# Mutating a nanobody against a ribonuclease P protein

The target was the ribonuclease P protein component of *Phoenicibacter congonensis*.

Target sequence: MFKTIKKSDEISELFKVGKLVSFRHFSIFYVDSEESKIAFIAGKKLGNSVKRNYLKRKLRRVYIENQAWFAGKKAIIVAKYKLLAADDQDVDRDFKRVTRRSFEESGKKDSNPGN

Starting nanobody, numbered sequentially along the chain: QVQLQESGGGLVQAGGSLRLSCAASGTTGPIFRMGWYRQAPGKEREFVAAILSSGSTAYADSVKGRFTISRDNAKNTVYLQMNSLKPEDTAVYYCAVLILLNPYGDLKQYWGQGTQVTVSS

In silico complex, binder last:
């Protein structure tokens, strides 16, 4: 259904040049892109492979449920520890809270020097 | 409390060089990314260069080959060596650092106040 970022160089580039949006349960690094692509990252310090796969499934759900925001972006979503015990309702509420400003500003120039 | 101290801006003739510095203090964790952004009057802030804690670097196409980013991890300081400066490089240059607040993925970006670079023809 969606395209994933597979190359490690592409992920590294996003960490270097990507804009950061911080959520309570994860962070997103992204750039504008004609082709939408996504990677889901759960660091080894968050737990064993079972926990990390669980976290990646939760991140995938967030991506699928919010494709409008991710459209036209090449992004990586990086799990935070708090995602392990988070209810989907709280995650979705926080996603909408944080992205409301980003949605309202899409298609507009960023004139704020404190970006 | 994280503080960023920028220096090195100023007025220079086209073709000249400047070296920007930005020292981070009061950090509560490792600095994952240090970078430089710039904003010319009437334009959007744009990416210039970044360096990760690994040493990996990236540059905007407009500055590749002319600008070099480096960091001194012992001093928590990032540098931008700007050579072959052009009038188009005139902008306020902002330092930005991305700090890992804990080992579990919490990241926060901090911005400097900016330093003016003016390149005259």
């Amino acid at each position: 259904m969606f395209k994933t970022i597979k190359k490690s160089d592409e992920i590294s580039e996003l960490f270097k040049v990507g804009k950061l949006v911080s959520f309570r349960h994860f962070s997103i690094f992204y750039v504008d892109s004609e082709e939408s692509k996504i990677a889901f990252i759960a660091g080894k310090k968050l737990g064993n492979s079972v926990k990390r796969n669980y976290l990646k499934r939760k991140l995938r759900r967030v991506y699928i449920e919010n494709q409008a925001w991710f459209a036209g972006k090449k992004a990586i979503i990086v799990a935070k520890y708090k995602l392990l015990a988070a209810d989907d309702q709280d995650v979705d509420r926080d996603f909408k809270r944080v992205t409301r400003r980003s949605f309202e500003e899409s298609g507009k120039k960023d004139s704020n020097p404190g970006n | 409390q994280v503080q960023l101290q920028e220096s090195g801006g100023g007025l220079v003739q086209a073709g000249g060089s400047l070296r920007l510095s930005c020292a981070a203090s009061g950090t509560t964790g490792p600095i994952f990314r240090m970078g430089w952004y710039r904003q010319a009057p009437g334009k959007e802030r744009e990416f210039v260069a970044a360096i990760l804690s690994s040493g990996s670097t990236a540059y905007a196409d407009s500055v590749k080959g002319r600008f070099t980013i480096s960091r001194d991890n012992a001093k928590n300081t990032v540098y931008l060596q700007m050579n072959s400066l052009k009038p188009e490089d005139t902008a306020v240059y902002y330092c930005a650092v991305l700090i890992l607040l804990n080992p579990y993925g919490d990241l926060k970006q901090y911005w400097g106040q900016g330093t003016q670079v003016t390149v005259s023809s």

All structures and binding effects were computed, not measured.

## Trial 1: arginine 33 to leucine

In the nanobody's CDR1, Arg33 lay against target Lys16 and hydrogen-bonded to the backbone of Phe15, Lys16 and Gly18. The predicted effect of leucine was strongly unfavorable, leaving the starting design as the incumbent. No reliable binding mode emerged, probably because a hydrocarbon side chain cannot donate hydrogen bonds to backbone carbonyls.

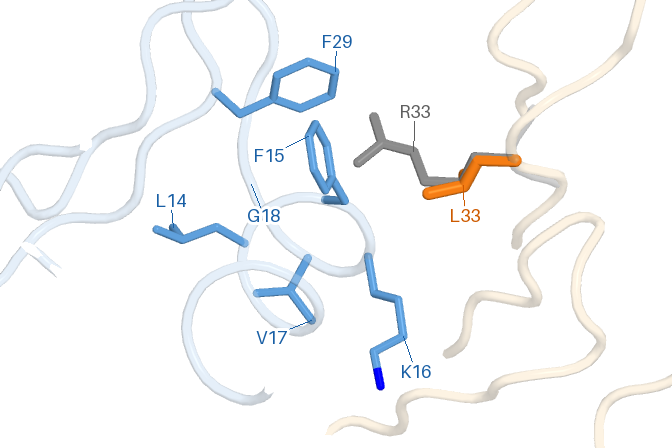
Arginine 33 (gray) to leucine (orange), overlaid on the incumbent's pose, with target Phe15, Lys16, Gly18 and neighbors in blue. Only one of the repeated predictions is pictured each time, with dashes for its possible hydrogen bonds; the description keeps to bonds found in a majority of the models.

## Trial 2: tyrosine 104 to leucine

Tyr104 in CDR3 touched target Leu46 and Tyr81, sharing a main-chain hydrogen bond with the latter. For the leucine variant, predicted binding deteriorated. Leu104 kept only the packing against Tyr81, and nanobody Arg45 lost target Gly114. A broad aromatic ring probably suited this patch better.

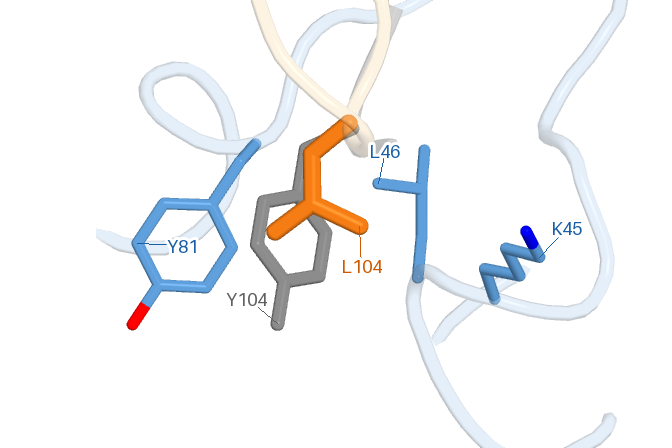
Tyrosine 104 to leucine, with target Lys45, Leu46 and Tyr81.

## Trial 3: leucine 52 to histidine

Leu52 in CDR2 rested against Phe15 and Lys16 on a target helix. With histidine, the modelled interface was far less stable. The nanobody could not be placed with confidence; a rigid, polar imidazole may fit poorly against a phenyl ring and lysine's aliphatic stem.

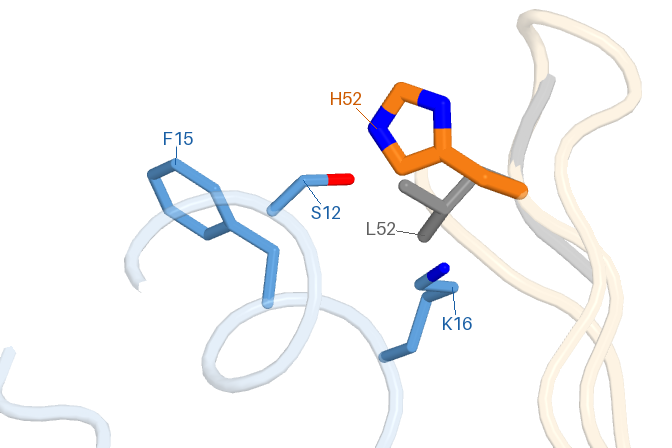
Leucine 52 to histidine, overlaid on the incumbent's pose, with target Ser12, Phe15 and Lys16.

## Trial 4: serine 56 to valine

Ser56 in CDR2 hydrogen-bonded to target Lys16. Following mutation to valine, predicted binding was sharply reduced. No convincing complex formed, plausibly because valine removed the hydroxyl and put a nonpolar branch beside a charged amine.

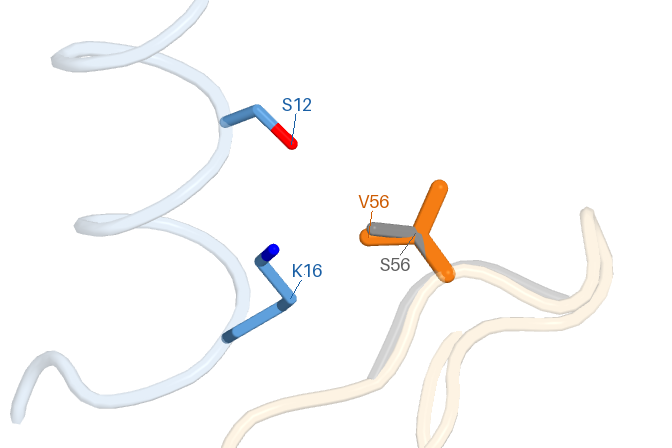
Serine 56 to valine, overlaid on the incumbent's pose, with target Ser12 and Lys16.

## Trial 5: serine 56 to leucine

Leucine next replaced the same serine partner of target Lys16. The computed effect on binding was highly unfavorable. The nanobody's placement was again uncertain, suggesting that moving the branch farther from the backbone could not compensate for the missing hydroxyl.

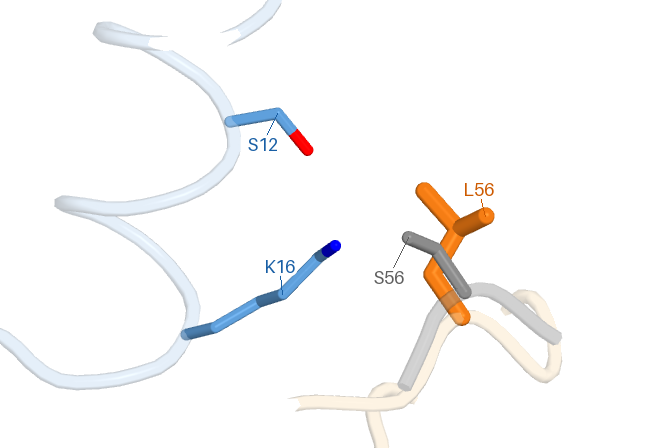
Serine 56 to leucine, with target Ser12 and Lys16.

## Trial 6: serine 56 to isoleucine

Isoleucine, branched like valine but longer, also took Ser56's place beside target Lys16. For this variant, expected binding deteriorated severely. It found no well-defined orientation, consistent with a need for something small and polar here.

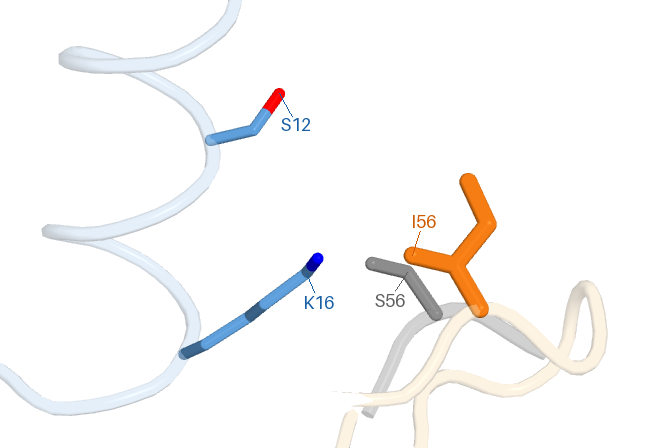
Serine 56 to isoleucine, with target Ser12 and Lys16.

## Trial 7: phenylalanine 32 to tyrosine

Phe32 in CDR1 contacted target Phe15, and tyrosine added just a hydroxyl. The predicted interface became much less stable. There was no trustworthy complex to inspect, but the hydroxyl may have crowded a snug hydrophobic contact or lacked a partner there.

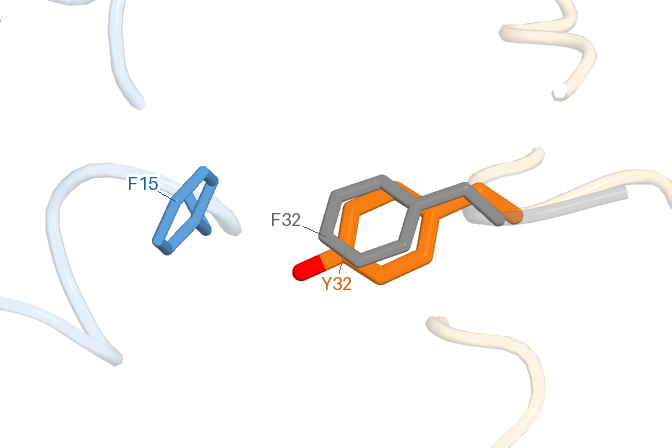
Phenylalanine 32 to tyrosine, with target Phe15.

## Trial 8: serine 56 to arginine

Arginine exchanged the serine hydroxyl that bonded to target Lys16 for a long, charged side chain. Following this mutation, modelled binding was greatly reduced. No credible arrangement appeared. Added bulk and the lost hydroxyl were again likely causes, perhaps compounded by repulsion from the lysine.

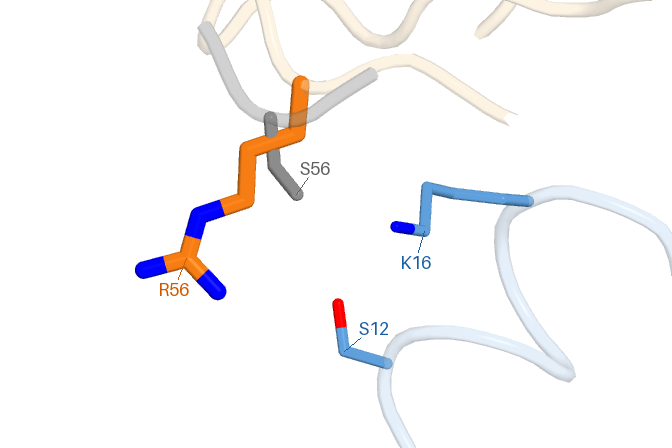
Serine 56 to arginine, with target Ser12 and Lys16.

## Trial 9: aspartate 106 to lysine

Asp106 in CDR3 sat against target Lys80 in a salt bridge. The predicted effect of reversing its charge was unfavorable. Lys106 only grazed Lys80, and nanobody Arg45 lost target Gly114. Turning attraction into repulsion was the simplest explanation.

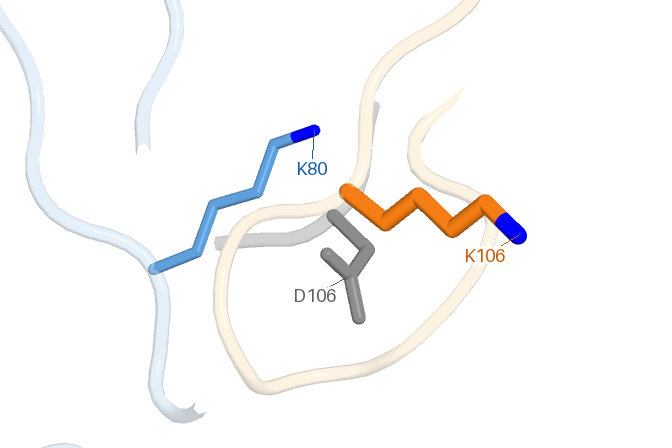
Aspartate 106 to lysine, with target Lys80.

## Trial 10: leucine 107 to phenylalanine

Leu107 in CDR3 touched Phe29 on a target strand. For the phenylalanine variant, predicted binding improved, and it became the incumbent. Phe107 kept Phe29 and also reached target Leu20, suggesting that the larger ring covered this hydrophobic surface more fully.

Nearby, nanobody Gly105 gained a backbone hydrogen bond to target Ser27. Nanobody Tyr104 picked up target Lys45 but gave up its main-chain bond to Tyr81, while framework Arg45 lost target Gly114.

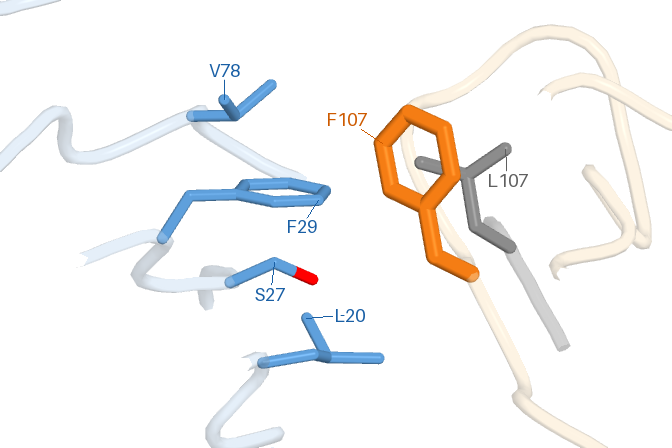
Leucine 107 to phenylalanine, with target Leu20, Ser27, Phe29 and Val78.

## Trial 11: threonine 57 to glutamine

Thr57 in CDR2 hydrogen-bonded to target Lys16 through its own backbone. With glutamine, the modelled interface was about as stable as before, and the mutation was not kept. The bond survived, presumably because it needed no particular side chain. Nanobody Arg45 and Tyr94 gained contacts with target Pro113, and nanobody Trp111 with target Asn115, without evident benefit.

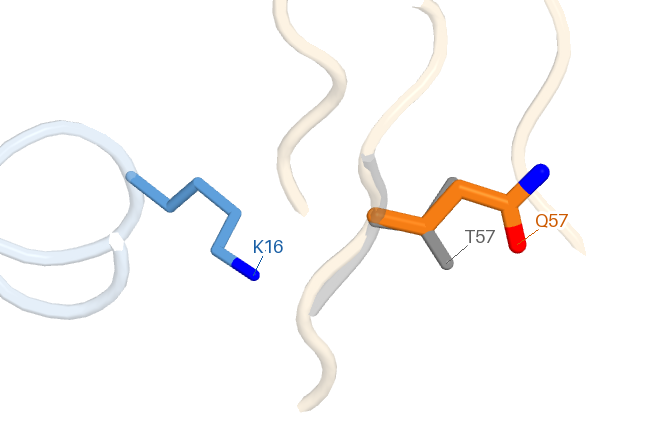
Threonine 57 to glutamine, with target Lys16.

## Trial 12: phenylalanine 32 to methionine

Methionine replaced the CDR1 ring that met target Phe15. Following this mutation, predicted binding was reduced. Met32 made no persistent contact with the target, so phenylalanine's flat, rigid shape seemed to matter as well as its hydrophobicity.

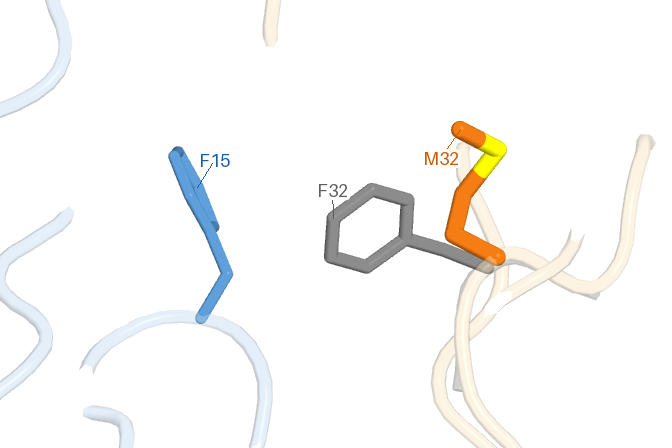
Phenylalanine 32 to methionine, with target Phe15.

## Trial 13: tyrosine 104 to methionine

The incumbent's Tyr104 lay against target Lys45, Leu46 and Tyr81. Methionine's computed effect on binding was unfavorable. Met104 touched the same residues, so the contacts alone did not explain the result; perhaps a flexible chain packed less well than the ring.

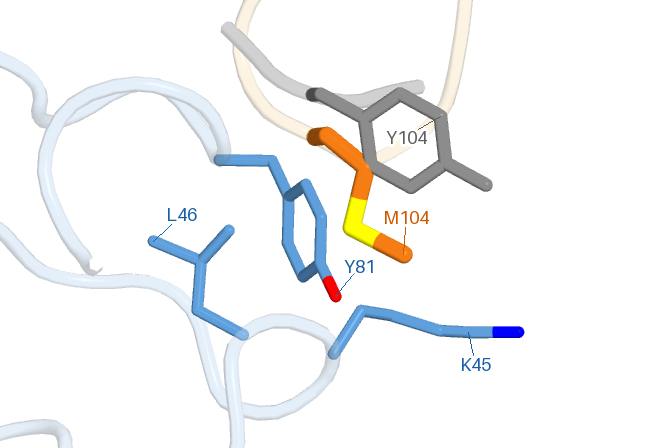
Tyrosine 104 to methionine, with target Lys45, Leu46 and Tyr81.

## Trial 14: lysine 108 to asparagine

Lys108 in CDR3 only brushed target Leu20. For the asparagine variant, expected binding deteriorated. The shorter side chain held no lasting target contact, although losing so marginal an interaction hardly accounted for the decline.

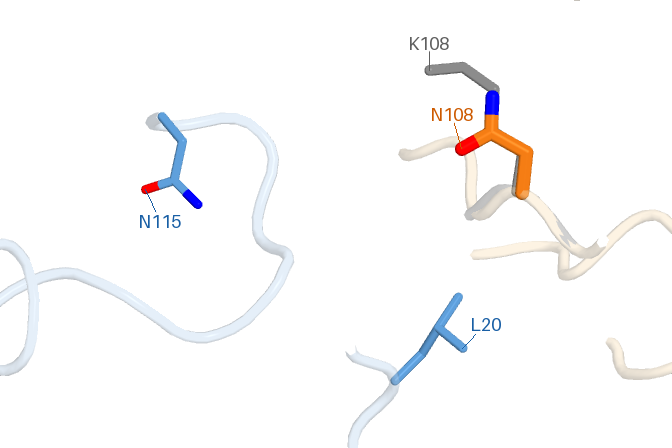
Lysine 108 to asparagine, with target Leu20 and Asn115.

## Trial 15: alanine 50 to proline

Ala50 in CDR2 made glancing contact with target Lys16. With proline, the predicted interface was roughly as stable, and the incumbent stood. Pro50 sat more fully against the lysine, a gain that may have been negligible or offset by proline's backbone constraints.

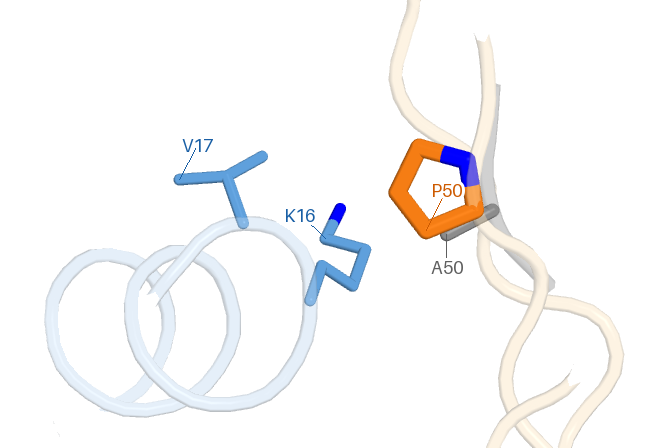
Alanine 50 to proline, with target Lys16 and Val17.

## Trial 16: arginine 33 to tyrosine

Tyrosine replaced the CDR1 arginine that bonded to the backbone of target Phe15, Lys16 and Gly18. Following this mutation, computed binding was drastically reduced. No dependable binding geometry emerged. Like leucine, tyrosine presumably could not reproduce the guanidinium's spread of hydrogen-bond donors.

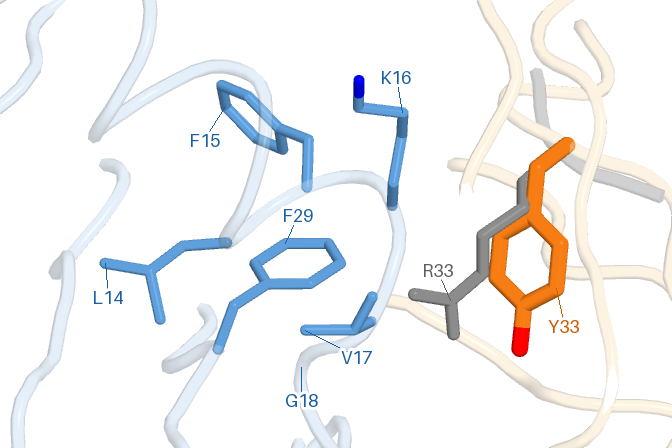
Arginine 33 to tyrosine, overlaid on the incumbent's pose, with target Phe15, Lys16, Gly18 and neighbors.

## Trial 17: leucine 98 to isoleucine

Leu98 in CDR3 touched target Phe29, and isoleucine moved its branch closer to the backbone. The predicted effect was strongly favorable, making this variant the incumbent. Ile98 met both Leu20 and Phe29 of the target, while nanobody Phe32 gained target Phe29 and nanobody Phe107 gained target Val78. Since side-chain size was unchanged, the new shape probably let the whole hydrophobic cluster fit together more closely.

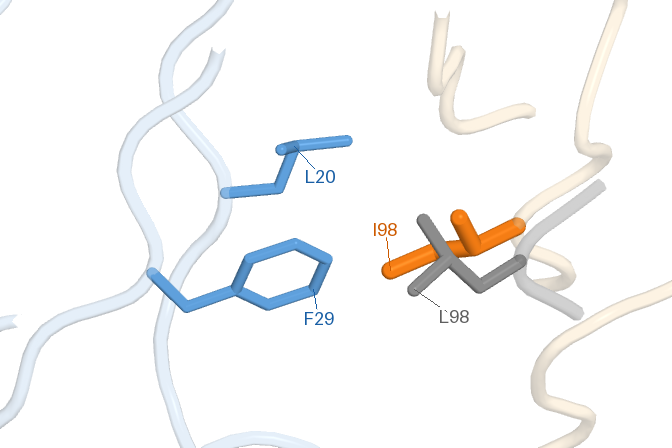
Leucine 98 to isoleucine, with target Leu20 and Phe29.

## The final design

The best design combined leucine 107 to phenylalanine with leucine 98 to isoleucine. It was predicted to bind far better than the starting nanobody, through a confidently modelled interface.

Final sequence: QVQLQESGGGLVQAGGSLRLSCAASGTTGPIFRMGWYRQAPGKEREFVAAILSSGSTAYADSVKGRFTISRDNAKNTVYLQMNSLKPEDTAVYYCAVIILLNPYGDFKQYWGQGTQVTVSS

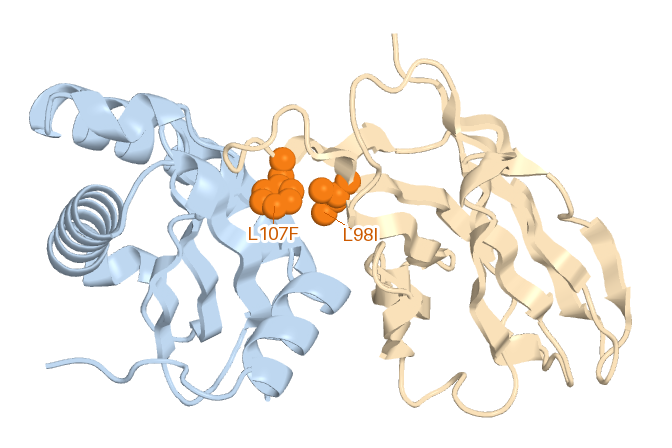
The final complex, with the target pale blue, the nanobody pale orange, and its Ile98 and Phe107 side chains as orange spheres.

## What this target wants from a binder

Around target Phe15 to Gly18, the predictions favored precise polar contacts flanked by nonpolar packing. On the nanobody, that meant Arg33 to bond with the target backbone, a small hydroxyl at Ser56 for target Lys16, and Phe32 and Leu52 against target Phe15. Nanobody position 57, which bonded through its backbone, tolerated glutamine, and position 50 tolerated proline.

The predicted gains came at the target's strand residues Leu20, Phe29 and Val78, which favored a beta-branched isoleucine at nanobody position 98 and an aromatic ring at 107. Elsewhere in CDR3, the models preferred Tyr104 against target Lys45, Leu46 and Tyr81, acidic Asp106 opposite target Lys80, and lysine over asparagine at nanobody position 108.

The predictions weighed most heavily against replacing the nanobody's Arg33, putting larger hydrophobic or positive residues at 56, and introducing tyrosine at 32 or histidine at 52. They also disfavored trading the rings at 32 and 104 for nonaromatic chains, or facing target Lys80 with another positive charge.